# Antibody contacts with a DUF7683 domain

A loop cysteine, set among aromatic side chains and a proline, is the most distinctive residue of this site on a DUF7683 domain-containing protein from Gammaproteobacteria. Another loop, rich in glutamate, gives the site a strongly acidic edge.

Target sequence: MIDFKYKVRRYIAEYSEETEELIAEHELIDFDLNKFKIEFGEINPEQPMFGCYPISPSNISFLEKYLGNELKWDFQKSSFFVEARAI

The binder is an antibody Fv with this starting sequence: VH: QVQLQQSGPRLVRPSQTLSLTCAISGDSITRRNLLWSWIRQSPSRGLEWLGRTFYNKEAYNYYAVSVKSRITVNPDTSRNQFTLQLNSVTPEDTALYYCARSHNDVFLRGDSGYWGQGTLVTVSS VL: QSALTQPASVSGSPGQSITISCTGTSSKVGDSILFSWYQQHPDKAPKVLLYDTSKRPSGVSSRFSGSKSGNTASLTISGLQAEDQADYHCSSDHLFRRWVFGGGTKLTVL

Predicted complex (target, then binder):
Amino acid sequence: MIDFKYKVRRYIAEYSEETEELIAEHELIDFDLNKFKIEFGEINPEQPMFGCYPISPSNISFLEKYLGNELKWDFQKSSFFVEARAI
Amino acid sequence: QVQLQQSGPRLVRPSQTLSLTCAISGDSITRRNLLWSWIRQSPSRGLEWLGRTFYNKEAYNYYAVSVKSRITVNPDTSRNQFTLQLNSVTPEDTALYYCARSHNDVFLRGDSGYWGQGTLVTVSS
Amino acid sequence: QSALTQPASVSGSPGQSITISCTGTSSKVGDSILFSWYQQHPDKAPKVLLYDTSKRPSGVSSRFSGSKSGNTASLTISGLQAEDQADYHCSSDHLFRRWVFGGGTKLTVL
């Protein structure tokens, strides 16, 4: 069991493939570290997913369980990442 | 001791492909949560990131918009190295090219200062 | 042209303090821009001095400090020494999508 010594904000970052600018941050609700580690292939038991994890279309159905609002997924125009930021 | 050793041709003709290699010692390209990048530097454009590869069960690649139509970055896990290919070069691609390692972890970003020695590539007819 | 704007040059005398600014463009989303600073001596690769705006890697002198206000980061070098004469680059980095550098600042120690 990972003991978090830091509080973090968990969200999906959306970047424009045309301009490279951050378009939006979509907050994740009821984040479950163990389920996210399985979905995104983080096998290190000491890693609390404090890095940046690329999202692909195969992740959409999993992620939509943790979003409060419908997110428009357009992988041609945007790239999406699961990210953490210290609070 | 992590070291990044660059190699490749120093002169490339316009319209050809620029190819460079970055060999890694003291670390592994398959070690998780590491990012491997190519950056270039010229008097007119300064430091410019071109792209990076991230290995996590398979390679993921991300490229700067300015070059994404012409660039490929490939890991080579058997030789512990990664390569840059930049197609259809022009004299504007003349620059000092660097490879670099960084960390995909907000608490280890300070361990991100390993750069290759630099390779000056001239694009000239 | 650059998303990060730095003065082209600054100068100072040994023992003095100087500050180099780096200004990014505002974004409606994500005002928390984190900056890095690199030192580059002639014919050498850049070396990281500061990351996450104000944090020093192991082995970097406490004479180097960083701060930010809004979209402007500042690198301060106190107790200037001759070996501080170099180019200084600010950057901001998203780990995958972009790594942006300022135009660089030449520091002259008189």

All structures and binding outcomes here come from prediction, and none has been measured. Binder residues are marked HC (heavy chain) or LC (light chain), and unmarked residues belong to the target. Numbering runs sequentially along each chain and follows no antibody scheme. Each candidate is made from the best design so far and compared with it.

## The CDR3 loops and LC CDR1

The first candidate combines HC F107->D + LC R98->E. In the starting design, HC F107 rests against F50, while LC R98 lies along E20 and hydrogen-bonds to its backbone. Predicted binding is reduced, and neither swap is kept. The complex cannot be modelled reliably, so the new contacts are unknown. Replacing an aromatic partner of F50 with a charge could hurt, as could placing a glutamate beside the acidic loop, but the two effects cannot be separated.

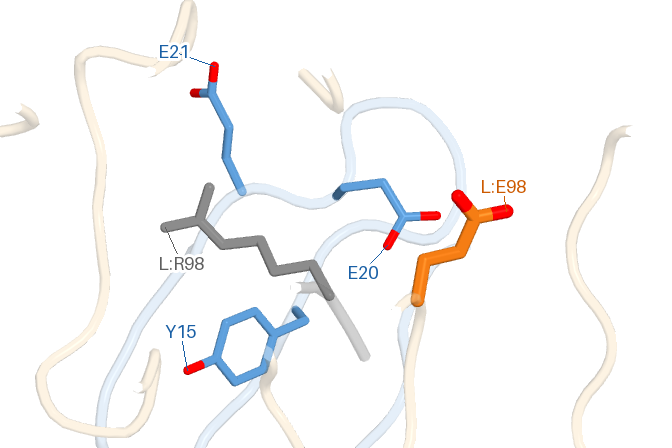
LC R98->E beside target Y15, E20 and E21, with the old side chain in gray, the new one in orange and target residues in blue. Only one of the repeated predictions is pictured each time, with dashes for its possible hydrogen bonds; some don't hold up in repeat predictions, and the text doesn't count them.

LC S32->D changes a serine that only grazes R85. Predicted binding is essentially unchanged, so the serine stays. The aspartate makes equally little contact, although elsewhere HC N33 meets Q47 and HC V106 forms a backbone hydrogen bond with F50. An opposite charge near R85 apparently adds little when no salt bridge forms.

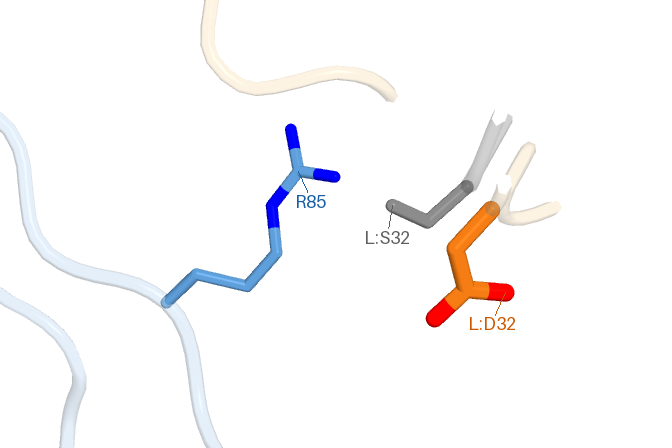
LC S32->D with target R85.

The next candidate pairs HC N56->H + LC F96->V. HC N56, in CDR2, lightly brushes F40 and G41, and LC F96, in CDR3, covers C52, P54 and F81. The pair is predicted to boost binding, and both swaps are carried forward. The histidine hydrogen-bonds to the F40 backbone and leans on Y53, while the valine keeps C52 and F81 but gives up P54. HC CDR3 also engages further, with HC V106 bonding backbone to backbone with F50 and HC F107 reaching V8 and A86. The new polar anchor may help, or the smaller side chain may let neighboring loops settle, and neither swap can be credited alone.

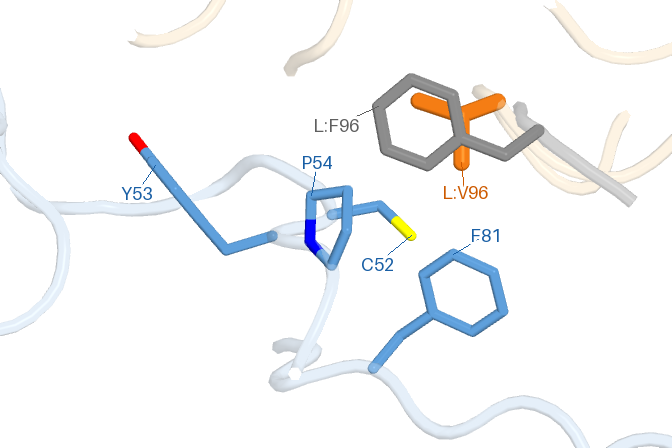
LC F96->V with target C52, Y53, P54 and F81.

LC R97->S shortens a CDR3 arginine that lies against Y15 and E20 in the best design so far. This swap is expected to hurt and is dropped. Serine retains only a glancing contact with Y15. It probably lacks the reach to cover the ring, and it removes a positive charge from beside the acidic loop.

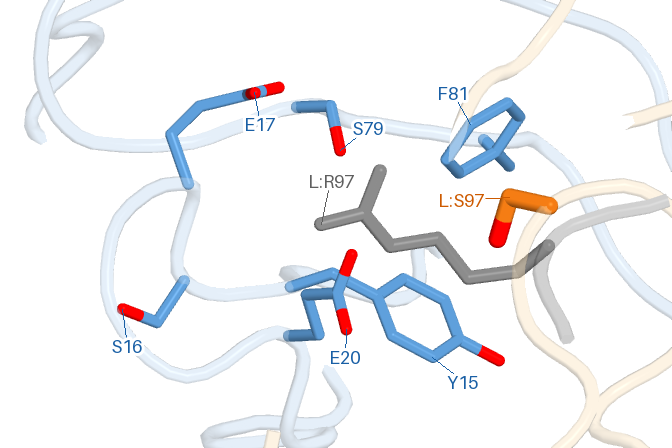
LC R97->S with target Y15, S16, E17, E20, S79 and F81.

In CDR1, LC D31->G removes a side chain that has no consistent contact with the target. Predicted binding is greatly improved, and this becomes the best design so far. The glycine itself just skims E25, but LC V29 now meets I23, LC H94 hydrogen-bonds to Y15, and HC V65 touches E18. Losing a negative charge near an acidic surface may ease repulsion, or glycine may allow a more suitable loop shape. Either way, the benefit appears largely indirect.

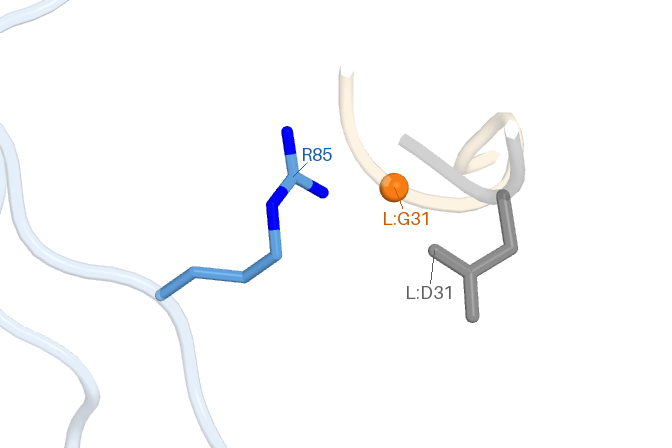
LC D31->G with target R85.

LC L95->F enlarges a CDR3 leucine that sits against G51 and C52. The candidate scores below the best design so far, and the leucine is retained. Phenylalanine keeps C52 but trades G51 for E83. HC V106 gains packing against F50 and R85, while LC R98 loses a salt bridge to E21. The rigid ring may fit less well over the glycine and shift the rest of its loop, a cost that the added contacts do not seem to repay.

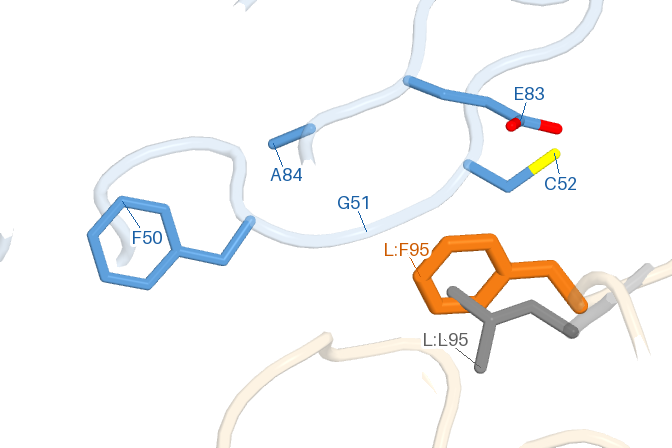
LC L95->F with target F50, G51, C52, E83 and A84.

## HC CDR1 and CDR2 around target G41

HC H56->Y replaces the histidine that hydrogen-bonds to the F40 backbone and now lies against E42 and Y53. The swap is predicted to be strongly deleterious and is not kept. Tyrosine preserves the hydrogen bond and contacts F40, Y53 and P54, but leaves E42, and neighboring HC K57 loses G41. Farther away, HC V65 gains T19 and LC S32 gains a backbone hydrogen bond to R85. These contacts do not readily explain so large a drop, though the bigger ring may displace CDR2.

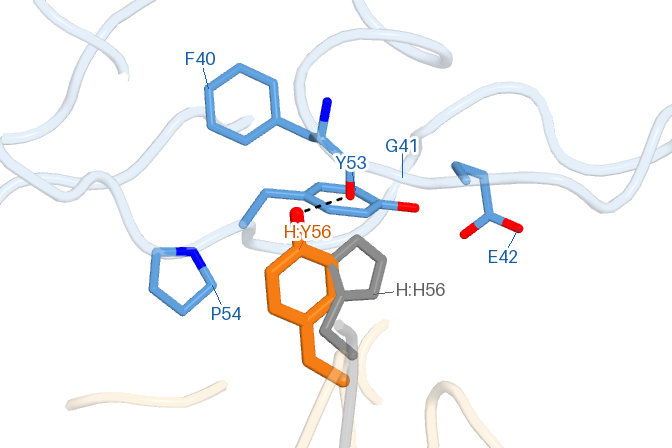
HC H56->Y with target F40, G41, E42, Y53 and P54.

HC R32->W + HC N33->R alters adjacent CDR1 positions. HC R32 donates a hydrogen bond to the G41 backbone and rests on I43, while HC N33 hydrogen-bonds to E42 and touches Q47. Predicted binding falls sharply, so both original residues stay. The hydrogen bonds disappear, leaving tryptophan in faint contact with E42 and Y53 and the new arginine hardly reaching Q47. LC L95 also loses G51, and LC R98 loses its salt bridge to E21. The bulkier pair probably cannot reproduce the polar fit to this loop, though the share of each swap is unknown.

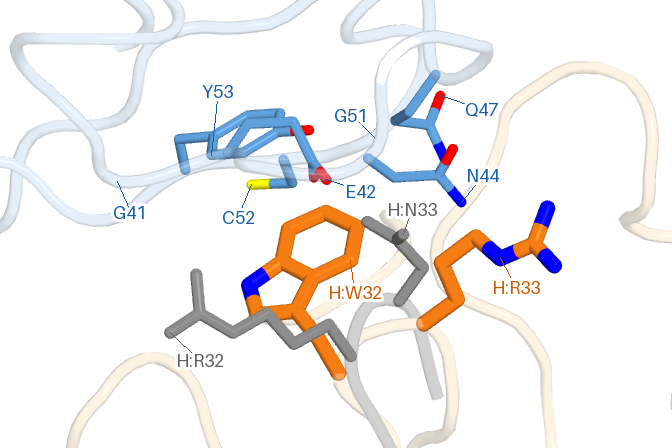
HC R32->W + HC N33->R with target G41, E42, Q47, Y53 and nearby residues.

## The LC CDR1 edge

LC K28->D reverses the charge of a residue with no lasting target contact. The swap is predicted to be beneficial and is carried forward. Aspartate does not engage the target either, but nearby contacts shift: LC S27 settles against L22, and LC V29 leaves I23 and A24. A change in loop shape is plausible, although the contacts do not establish the cause. Since adding an acid is favored here and removing one is favored at LC 31, net charge alone cannot account for this loop's behavior.

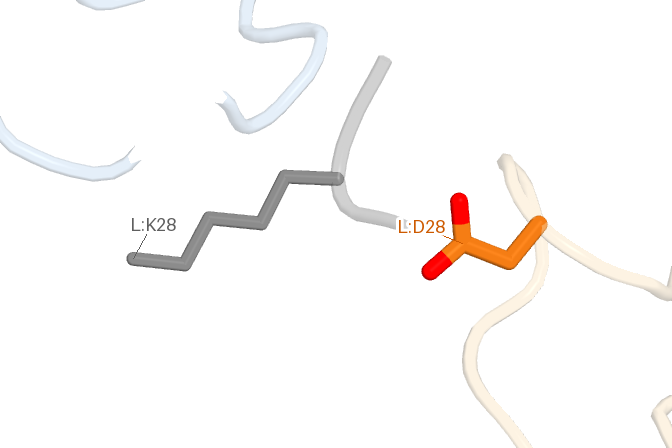
LC K28->D, with the old binder laid onto the new pose and no target residue close enough to draw.

## HC contacts around target Q47

HC D105->V changes a CDR3 aspartate that hydrogen-bonds to Q47 and lies against F50. The predicted effect is neutral, and the aspartate remains. Valine loses the hydrogen bond but keeps F50 and reaches I2, while LC I33 picks up R85. The added nonpolar contact may roughly offset the lost polar one.

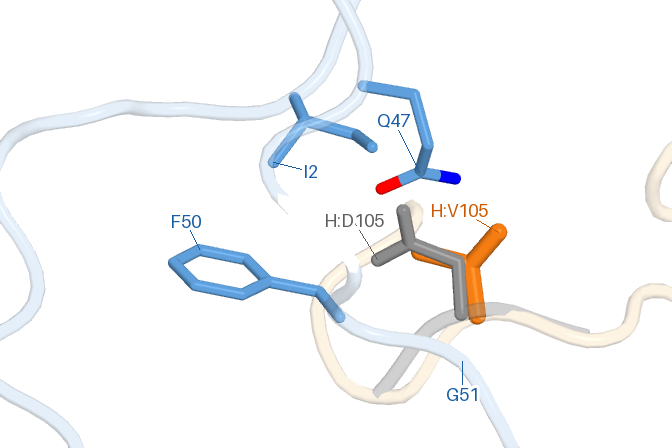
HC D105->V with target I2, Q47, F50 and G51.

HC N33->Y puts a ring in place of the asparagine that hydrogen-bonds to E42. This candidate scores about level with the best design so far and is not adopted. Tyrosine also bonds to E42 and adds packing against E42 and Q47. However, HC R32 loses I43 and HC D105 loses its bond to Q47, so local gains seem to be balanced by losses nearby.

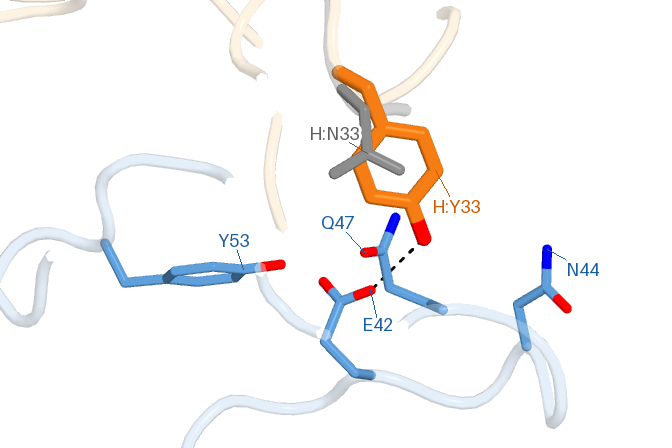
HC N33->Y with target E42, N44, Q47 and Y53.

## LC CDR3 at the acidic loop

LC R97->L replaces an arginine that now lies across Y15 and F81 and forms a salt bridge with E17. The swap is predicted to diminish binding greatly, and the arginine stays. Leucine still touches both rings but cannot pair with E17. Elsewhere, HC V65 loses E18 and HC D105 loses its bond to Q47. Together with the serine result, this suggests that hydrophobic contact is not enough and that the position needs a positive charge with long reach.

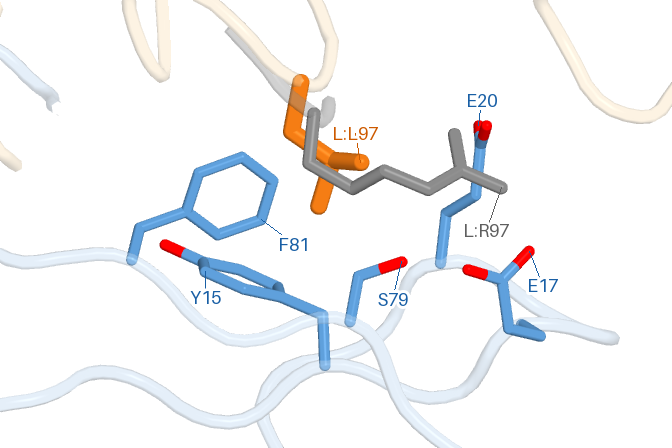
LC R97->L with target Y15, E17, E20, S79 and F81.

## The CDR2 loops

HC H56->N + HC Y60->I restores the starting asparagine at one position and removes an aromatic ring at the other. Beforehand, HC H56 bonds to the F40 backbone and touches E42, and HC Y60 rests on P54. The candidate scores far below the best design so far and is set aside. Asparagine only skims F40, G41 and Y53, and isoleucine scarcely reaches P54. The framework also loosens, as HC V65 loses E18 and its hydrogen bond to E20, and HC K68 loses its bond to the E17 backbone. New contacts from HC N33 to Y53, LC I33 to R85 and LC R97 to the E20 backbone evidently do not compensate. Both smaller side chains engage less, so either or both could be responsible.

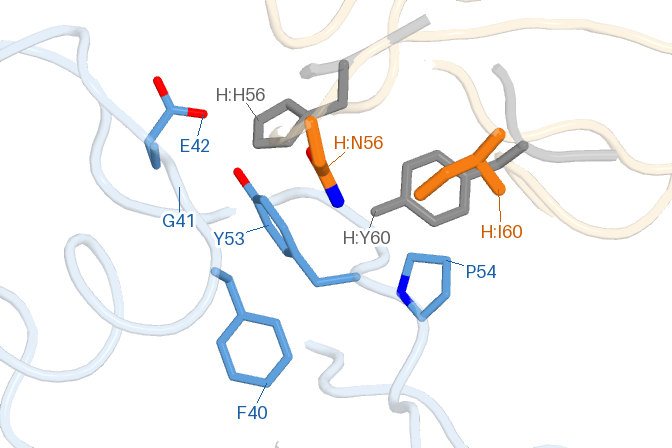
HC H56->N + HC Y60->I with target F40, G41, E42, Y53 and P54.

HC K57->R keeps the positive charge of a lysine that sits against G41. Predicted binding is about the same, so the lysine is retained. Arginine contacts F40 and G41 and hydrogen-bonds to the backbone of I38 and E39. Such bonds may do little more than replace bonds to water while restraining a flexible side chain.

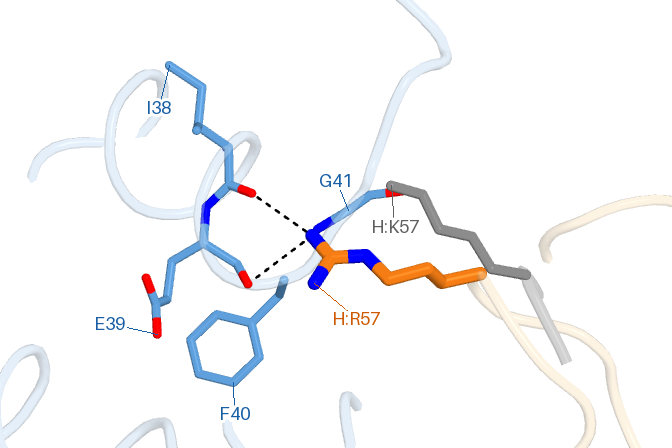
HC K57->R with target I38, E39, F40 and G41.

LC T53->D adds a charge at a CDR2 position that makes no stable contact with the target. The swap is predicted to be neutral and is not carried forward. Aspartate likewise finds no partner, probably because the position lies outside the interface.

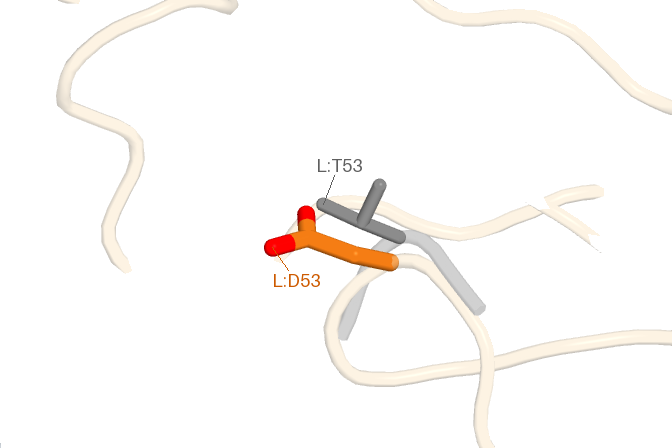
LC T53->D, with no target residue close enough to draw.

## The whole interface

The best design overall carries HC N56->H + LC K28->D + LC D31->G + LC F96->V. Its predicted binding is greatly improved over the start, and its interface is modelled with confidence.

Final sequence: VH: QVQLQQSGPRLVRPSQTLSLTCAISGDSITRRNLLWSWIRQSPSRGLEWLGRTFYHKEAYNYYAVSVKSRITVNPDTSRNQFTLQLNSVTPEDTALYYCARSHNDVFLRGDSGYWGQGTLVTVSS VL: QSALTQPASVSGSPGQSITISCTGTSSDVGGSILFSWYQQHPDKAPKVLLYDTSKRPSGVSSRFSGSKSGNTASLTISGLQAEDQADYHCSSDHLVRRWVFGGGTKLTVL

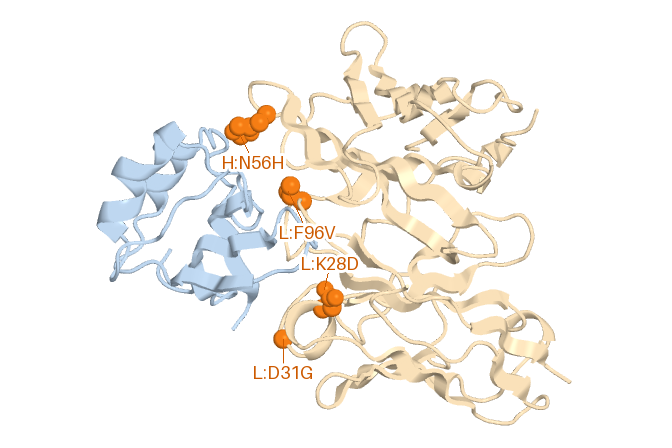
The final complex, with the target in pale blue, the binder in pale orange and the side chains that differ from the start as orange spheres.

The predictions favor a closely fitted, mostly nonpolar center over F50, G51, C52, P54 and F81. LC L95 and LC V96 supply aliphatic side chains at C52, and HC N104 hydrogen-bonds to its backbone. The rings of HC F54, HC Y60 and HC Y62 gather around P54. HC V106 pairs with the F50 backbone, while HC F107 spans Y6, V8, F50 and A86. Most of these roles rest on modelled contacts rather than on isolated swaps.

At the edges, the predictions favor well-placed polar groups. The acidic loop calls for arginine at LC 97, supported by HC K68 at E17, HC V65 at E18 and E20, and LC H94 at the nearby Y15. The stretch from F40 to E42 suits histidine at HC 56 and hydrogen-bond donors at HC 32 and HC 33. In LC CDR1, glycine at 31 and aspartate at 28 are preferred despite making little or no direct contact.

The swaps to avoid, by these predictions, are serine or leucine at LC 97, phenylalanine at LC 95 and tyrosine at HC 56. Also disfavored, as pairs, are acids at HC 107 and LC 98, bulkier residues at HC 32 and HC 33, and smaller ones at HC 56 and HC 60. Extra contacts alone are not expected to help, and they are a poor trade when they cost the existing anchors at the edges.